The binder covers a helical face of a DUF721 domain-containing protein from Flavobacteriales, where hydrophobic side chains lie among lysines and glutamates. It is an antibody Fv, and all structures and binding effects here come from computation, with nothing measured experimentally.

Target: MSKRNSNEEKIDEVWLKLIKSYGLARNYEEYQISQAYHKLMGKAITKYTEDLYYKEHRLYVRLTNAVIREELSMGKTKFIEMINKELGEELVLDVVFS

Starting Fv: VH: EVQLVESGGGLIQPGGSLRLSCVVSGFTISDYYMSWIRQAPGKGLEWVSVITFISIIEYADSVKGRFTISRDSSQNTLYLQMNSLRAEDTAVYYCARYMGSDVAWGQGTLVTVSS VL: DIQMTQSPSPLSASVGDRVTITCQASQDVSNFFNWYQQKPGKAPKLLIHDVSKLEAGVPSRFSGSGSGTDFTFTISSLQPEDIATYYCQQDYGTPSTFGGGTKVEIK

This is the structural model for those sequences.
């Protein structure tokens, strides 16, 4: 369990979710996905991650190293499986490592 | 069932070399981060090295240039080649795998570096 | 390297006592912060990950809190089976580092 479970949410967190829902739901999903990415990949890989961008169920990952980019691209199916497992729901349907 | 079994520890003189092995079962070694962590007798835990699932390798400063981490996916085995051993390398060496919040440890193998 | 300063060490308490262990990181480690339990002759066991999230099967008397650089581990009512050494760990930076450990003993 990587986050507070929903039964223990504070008022501030509920208020934050409400703000996110007014057309900012995409920003909250991006935040969740960014946190999951960093936890899943660890510092050894995230130190090469320049940018993350999420739109329409696709995660875009910009990397500063071409070898790492190619290695991650070859394993994208496994990456999608693992990040969605960390998220607890199927938010990421495709990933692009650039 | 996930298992990690370390071997190759023993008594060695300063300046000597040893290779540790960690045979894993219940998972594919190349899908995870694999690490070595050590614990000197009566002391705390010290991270030694990691190899990521895309073969990025990192070492603690205390072992850089002397230790080499590697893996053989066909044998589901992690290795630690330890050269130029010093008395301060004396420890139980643990093999661990992790990915996100998914963590498992072996039971360790003792390396003693003494004259 | 990120240094982890753990206190107290050692700690003696009676069965039923609230036990509190603190850990301070030398820089912000976000939520990449864990607690381990180690019994003599055994490998370390992860109890709490991401500051406060209990591993499956870990009793609810264990809890963790904190943020940034200051973290706290609590056993709300110490039991005889909780005799062990407890370690904090950051996994934010490379290398990952551990605190010096807190040996908890029954008085």
């Amino acid at each position: 369990m990587s986050k507070r479970n929903s039964n223990e949410e504070k008022i501030d967190e509920v208020w934050l979710k409400l703000i996110k829902s007014y057309g900012l739901a995409r920003n909250y999903e991006e935040y969740q996905i960014s946190q999951a990415y960093h936890k899943l990949m660890g510092k050894a890989i995230t130190k090469y991650t320049e940018d993350l961008y999420y739109k329409e169920h696709r995660l875009y990952v910009r990397l500063t190293n071409a070898v790492i980019r190619e290695e991650l691209s070859m394993g994208k199916t496994k990456f999608i499986e693992m990040i969605n497992k960390e998220l607890g729901e199927e938010l990421v349907l495709d990933v692009v490592f650039s | 069932e996930v298992q990690l079994v370390e071997s190759g520890g023993g008594l060695i003189q300063p300046g000597g070399s040893l290779r540790l092995s960690c045979v894993v079962s219940g998972f594919t070694i190349s899908d995870y981060y694999m690490s070595w962590i050590r614990q000197a007798p009566g002391k705390g835990l010290e991270w030694v090295s990691v190899i990521t699932f895309i073969s990025i390798i990192e070492y603690a400063d205390s072992v850089k240039g002397r230790f080499t981490i590697s893996r053989d996916s066909s044998q589901n085995t992690l290795y630690l080649q330890m050269n130029s051993l010093r008395a301060e390398d004396t420890a139980v060496y643990y093999c661990a795998r992790y990915m996100g919040s998914d963590v498992a440890w072996g039971q360790g193998t003792l390396v003693t570096v003494s004259s | 390297d990120i240094q982890m300063t753990q206190s107290p060490s050692p700690l003696s308490a009676s069965v039923g006592d609230r036990v509190t262990i603190t850990c301070q990181a030398s820089q912000d480690v976000s939520n990449f912060f864990n607690w381990y339990q180690q019994k003599p002759g055994k490998a370390p066991k992860l109890l709490i990950h991401d500051v406060s999230k209990l591993e499956a099967g870990v009793p609810s008397r264990f809890s963790g809190s904190g943020s940034g650089t200051d973290f706290t581990f609590t056993i709300s009512s110490l039991q005889p089976e909780d005799i062990a050494t407890y370690y904090c760990q950051q996994d934010y930076g490379t290398p990952s580092t551990f605190g010096g450990g807190t040996k908890v003993e029954i008085k």

H: and L: mark the binder's heavy and light chains, and unprefixed residues are the target's. Numbering runs sequentially along each chain and follows no antibody scheme. Initially, CDR-H2 covers M41, A44, I45, I68, E71 and L72, H:M99 rests on L40 and M82, and the light chain meets H38 and K39.

## Mutant 1

With H:T52→S and H:I54→M, predicted binding is greatly reduced. H:T52 grazes A44 and I45, while H:I54 sits against I45, E71 and L72. The mutant has no reliable pose, so its contacts cannot be read. Losing two β-branched side chains may loosen CDR-H2, and the starting design remains the running best.

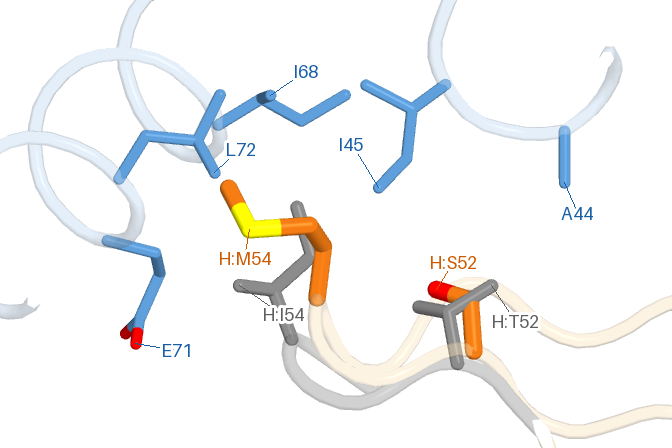
H:I54→M and H:T52→S laid onto the earlier pose near A44, I45, I68, E71 and L72, with old side chains gray, new ones orange and target residues blue. These views use one predicted model apiece and draw its polar contacts as dashes; only those that persist from model to model count as bonds in the text.

## Mutant 2

The mutant carrying H:Y98→H and L:D91→F is predicted to bind more tightly. Neither residue at H:98 makes a lasting target contact. In CDR-L3, L:F91 packs against K39, which the aspartate did not engage, and L:N31 gains a hydrogen bond to that lysine. An aromatic ring suits lysine's long hydrocarbon stem, a plausible but unisolated source of the gain. Both swaps are kept.

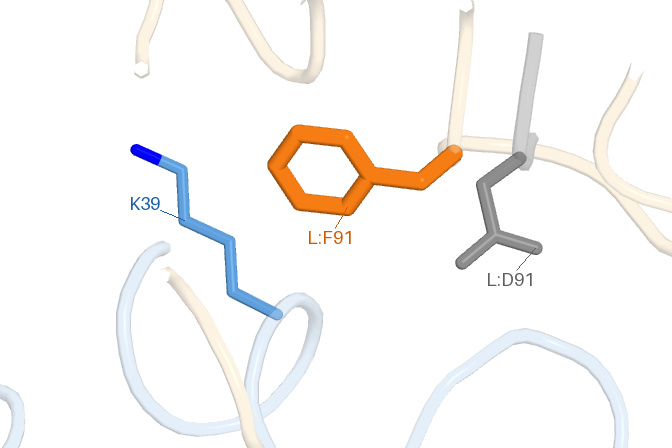
L:D91→F beside K39.

## Mutant 3

Next come H:F53→L, L:S30→N and L:F33→L, and predicted binding is improved. H:F53 lies against M41 and L72, whereas leucine only brushes M41 and I45, and H:I56 loses I68. L:30 skims Q35 either way, and L:33 has no stable contact. These contacts do not explain the gain, but all three swaps join the running best.

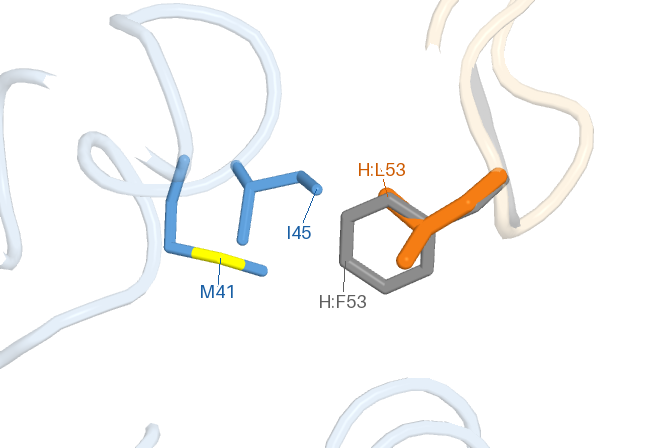
H:F53→L near M41 and I45, with the old binder laid onto the new pose.

## Mutant 4

Combining H:D31→I, H:Y33→H and L:F32→D leaves predicted binding essentially unchanged. In CDR-H1, isoleucine extends the packing from K78 to M82. Histidine gives up tyrosine's contact with I45 but hydrogen-bonds to the backbone of L40 as well as M41. In CDR-L1, aspartate trades the ring's contact with H38 for a salt bridge to K39. Gains and losses may cancel, and nothing is kept.

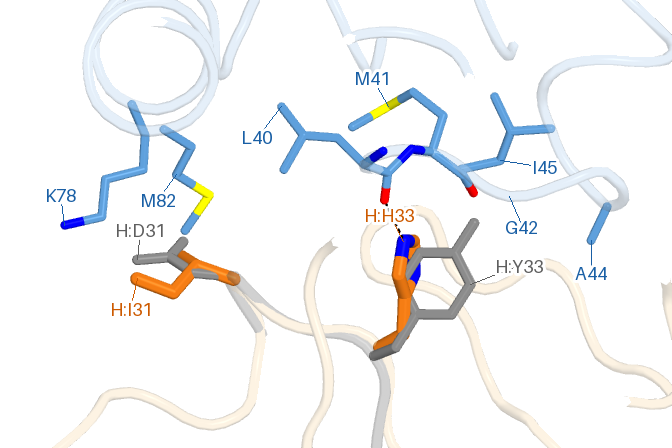
H:Y33→H and H:D31→I with L40, M41, G42, A44, I45, K78 and M82.

## Mutant 5

H:D31→L, L:V51→Y and L:F91→L give a mutant predicted to bind much more weakly. H:31 still lies against K78, and L:51 has no steady contact before or after. The visible loss is at L:91, where leucine fails to hold K39. That supports a role for the ring, though the other swaps may contribute. The running best stands.

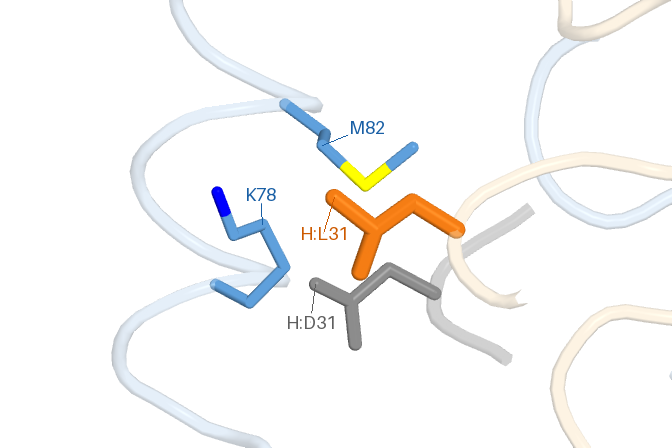
H:D31→L near K78 and M82.

## Mutant 6

With H:Y33→H alone, predicted binding is greatly improved. Histidine retains the packing and backbone hydrogen bond at M41 and adds a bond to the L40 backbone. It releases I45, which H:T52 and H:I56 now pack against, and H:I56 regains I68. The smaller polar ring probably suits this backbone edge while letting CDR-H2 settle closer. The swap is kept, and it implies that the other two swaps in mutant 4 are jointly costly.

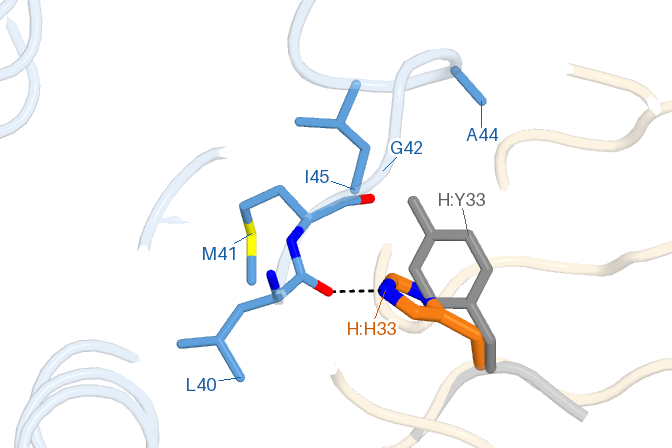
H:Y33→H beside L40, M41, G42, A44 and I45.

## Mutant 7

Predicted binding is about the same after L:N30→H and L:Y92→R. The hydrogen bond from L:N30 to Q35 fades to a glancing touch, as does the packing of L:Y92 on K43. These contacts seem to tolerate change, and neither swap is carried forward.

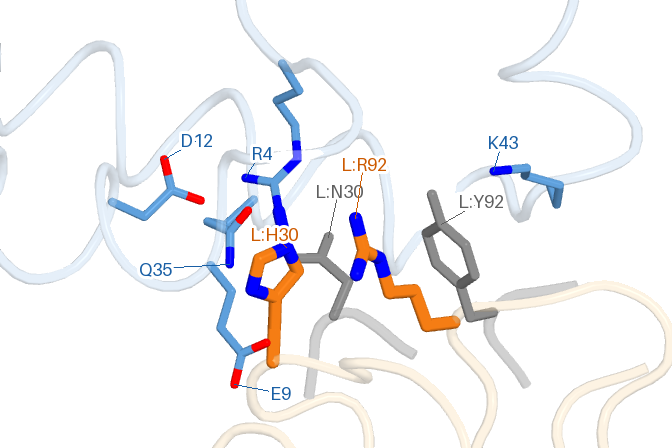
L:N30→H and L:Y92→R with R4, E9, D12, Q35 and K43.

## Mutant 8

The pairing of H:D31→E with H:T52→I is predicted to bind far more weakly. Glutamate preserves aspartate's packing and salt bridge with K78, and isoleucine still meets I45. However, H:I54 loses I45, I68 and L72. Extra bulk at H:52 may displace its neighbor from that hydrophobic patch, although the swaps are not separated here. Both are dropped.

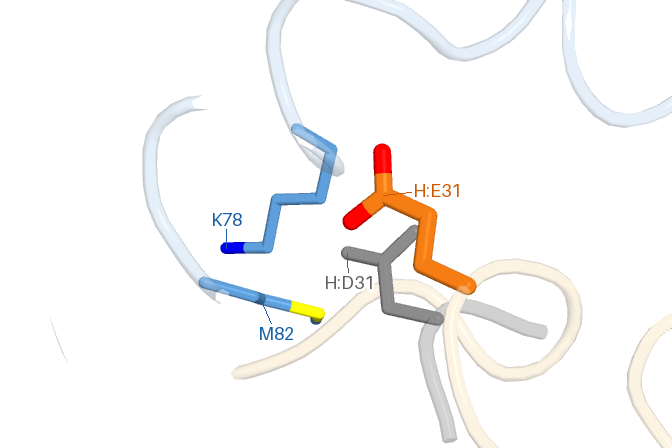
H:D31→E near K78 and M82.

## Mutant 9

On its own, L:N31→D leaves predicted binding effectively unchanged. The asparagine has no steady contact in the running best, while aspartate forms a salt bridge with K39. An exposed ion pair may barely repay the cost of shedding water. The running best stays as it is.

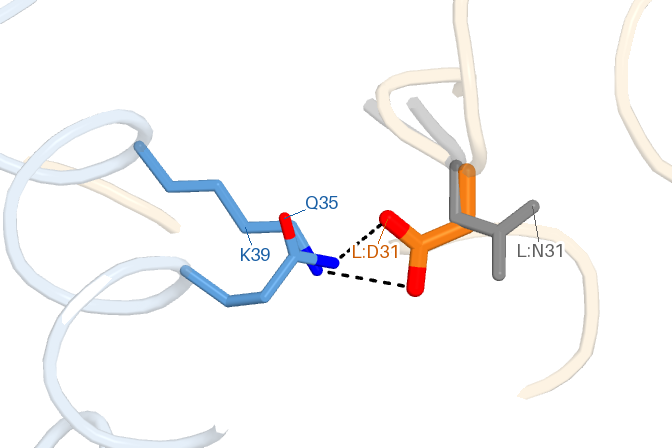
L:N31→D near Q35 and K39, with the old binder laid onto the new pose.

## Mutant 10

H:I54→L, H:G100→L and L:F32→L together sharply reduce predicted binding. In the running best, H:I54 covers I45, I68, E71 and L72, H:G100 lies lightly against K39, L40 and E86, and L:F32 meets H38 and K39. No dependable pose emerges for the mutant. Altered branching, crowding at the glycine or the missing ring could each be responsible, and none of the swaps is kept.

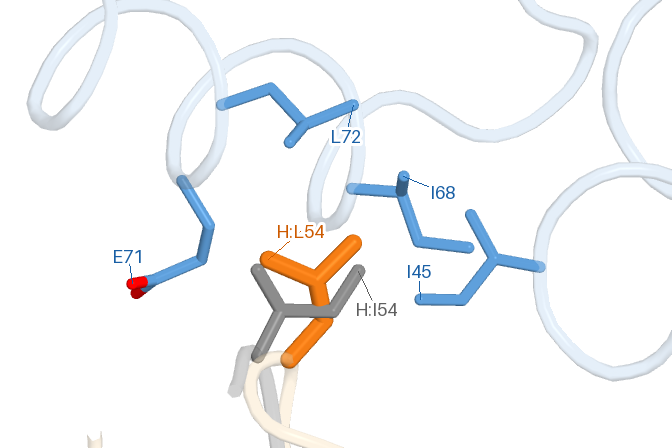
H:I54→L with I45, I68, E71 and L72.

## Mutant 11

The single swap H:T52→V is predicted to bind more weakly. Valine keeps threonine's contact with I45 and adds A44, so lost packing is not the explanation. The two are nearly the same shape, which suggests that the hydroxyl matters. Serine and isoleucine also appear only in mutants with reduced predicted binding, so the site may need both hydroxyl and methyl. Threonine stays.

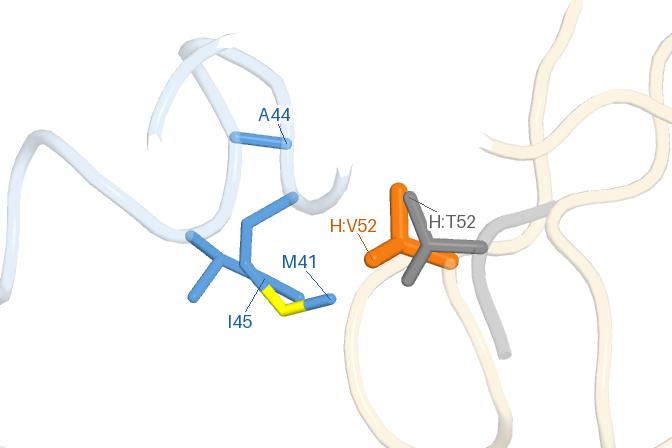
H:T52→V near M41, A44 and I45.

## Mutant 12

For H:G100→E, L:D28→Y and L:Y92→F, predicted binding is much reduced. Glutamate packs against L40 but brings negative charge close to E86, and the backbone hydrogen bond from H:S101 to E86 disappears. L:D28→Y removes a like-charge approach to E9, while L:F92 only grazes K43. Crowding and repulsion at H:100 are plausible causes, and the running best holds.

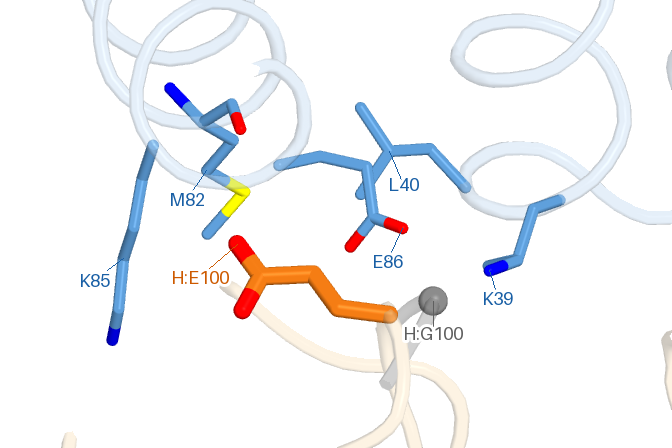
H:G100→E among K39, L40, M82, K85 and E86.

## Mutant 13

With H:H33→G, H:I56→P and H:E58→R, the Fv is predicted to bind much more weakly. The original side chains supply the hydrogen bonds to the L40 and M41 backbone, the packing on A44, I45 and I68, and a salt bridge to K47. The mutant has no trustworthy pose. Glycine removes the ring, proline constrains the backbone and arginine reverses the charge facing K47, so any could be at fault. All are discarded.

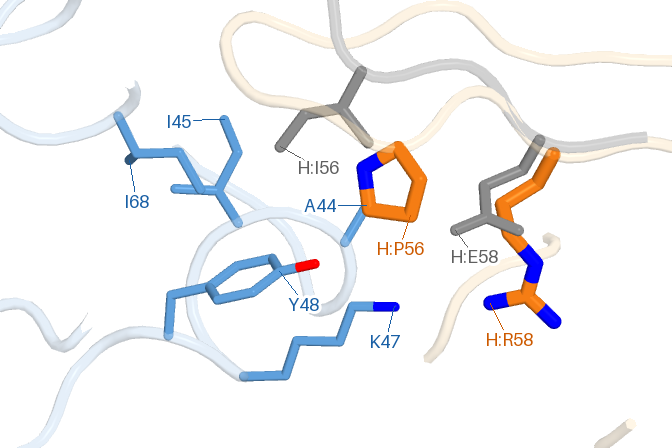
H:I56→P and H:E58→R laid onto the earlier pose near A44, I45, K47, Y48 and I68.

## Mutant 14

Predicted binding is reduced by H:I54→T, H:E58→Y and H:M99→L. Threonine keeps I45, I68 and L72 but loses E71, and puts a hydroxyl into a largely nonpolar patch. Tyrosine packs against A44 and replaces the K47 salt bridge with a hydrogen bond. Leucine retains L40 and M82, yet nearby contacts vanish: H:Y32 with M82, H:S101 with E86 and H:D102 with K85. The cost may be shared, and the running best is unaltered.

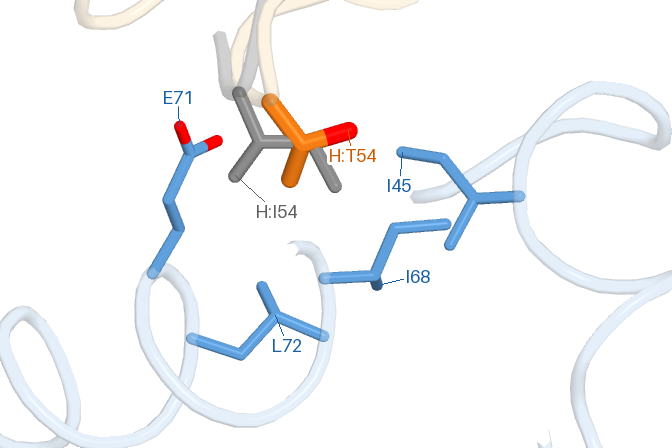
H:I54→T with I45, I68, E71 and L72.

## Mutant 15

The mutant with H:I54→V, H:M99→Y and L:N31→D is predicted to bind more tightly. Valine preserves isoleucine's contacts, and H:I56 now reaches Y48. In CDR-H3, tyrosine spreads beyond methionine's L40 and M82 to M41 and K78. H:Y32 shifts from M82 to pack against and hydrogen-bond with K78, while H:D31 loses its salt bridge and H:H33 its bond to M41. L:D31 again pairs with K39. Since that swap is neutral alone, the heavy-chain swaps probably supply the gain, perhaps through tyrosine's broader coverage. All three are kept.

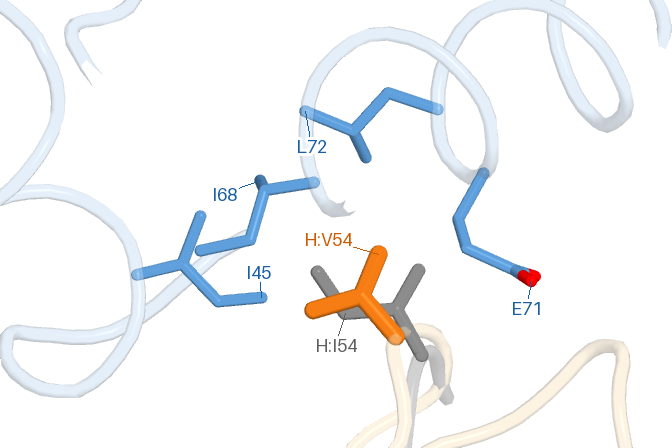
H:I54→V with I45, I68, E71 and L72.

## The resulting design

Mutant 15 is the best overall, with a confidently modelled interface and greatly improved predicted binding over the start. It carries H:Y33→H, H:F53→L, H:I54→V, H:Y98→H, H:M99→Y, L:S30→N, L:N31→D, L:F33→L and L:D91→F.

Final Fv: VH: EVQLVESGGGLIQPGGSLRLSCVVSGFTISDYHMSWIRQAPGKGLEWVSVITLVSIIEYADSVKGRFTISRDSSQNTLYLQMNSLRAEDTAVYYCARHYGSDVAWGQGTLVTVSS VL: DIQMTQSPSPLSASVGDRVTITCQASQDVNDFLNWYQQKPGKAPKLLIHDVSKLEAGVPSRFSGSGSGTDFTFTISSLQPEDIATYYCQQFYGTPSTFGGGTKVEIK

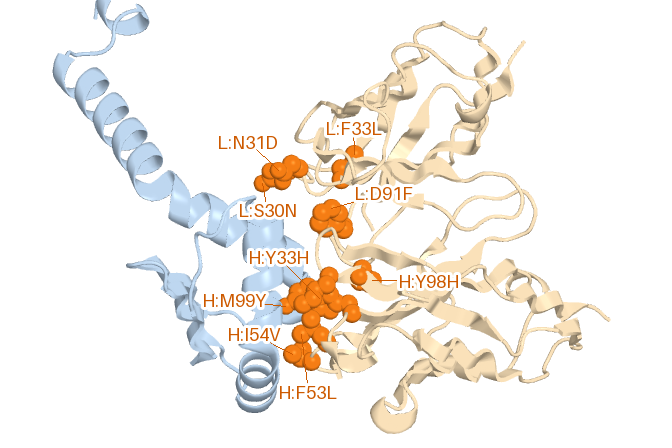
The whole final complex, with the target pale blue, the binder pale orange and side chains that differ from the start as orange spheres.

The predictions favor histidine at H:33, hydrogen-bonded to the L40 backbone, which is the best-isolated gain. They favor threonine at H:52 and β-branched hydrophobic residues at H:54 and H:56 over the patch around I45, I68 and L72. Aromatic rings appear to suit H:99, across L40, M41, K78 and M82, and L:32 and L:91, against K39, although these preferences rest on combined swaps. Aspartates at L:31 and L:50 pair with K39, but adding the former alone brings no predicted gain.

The predictions argue against valine at H:52 and, less conclusively, against serine or isoleucine there, methionine, leucine or threonine at H:54, and bulk or negative charge at H:100 beside E86. Overall, they favor closely fitted side chains on the hydrophobic patches, a small polar ring at the exposed backbone and aromatic rings along the lysines.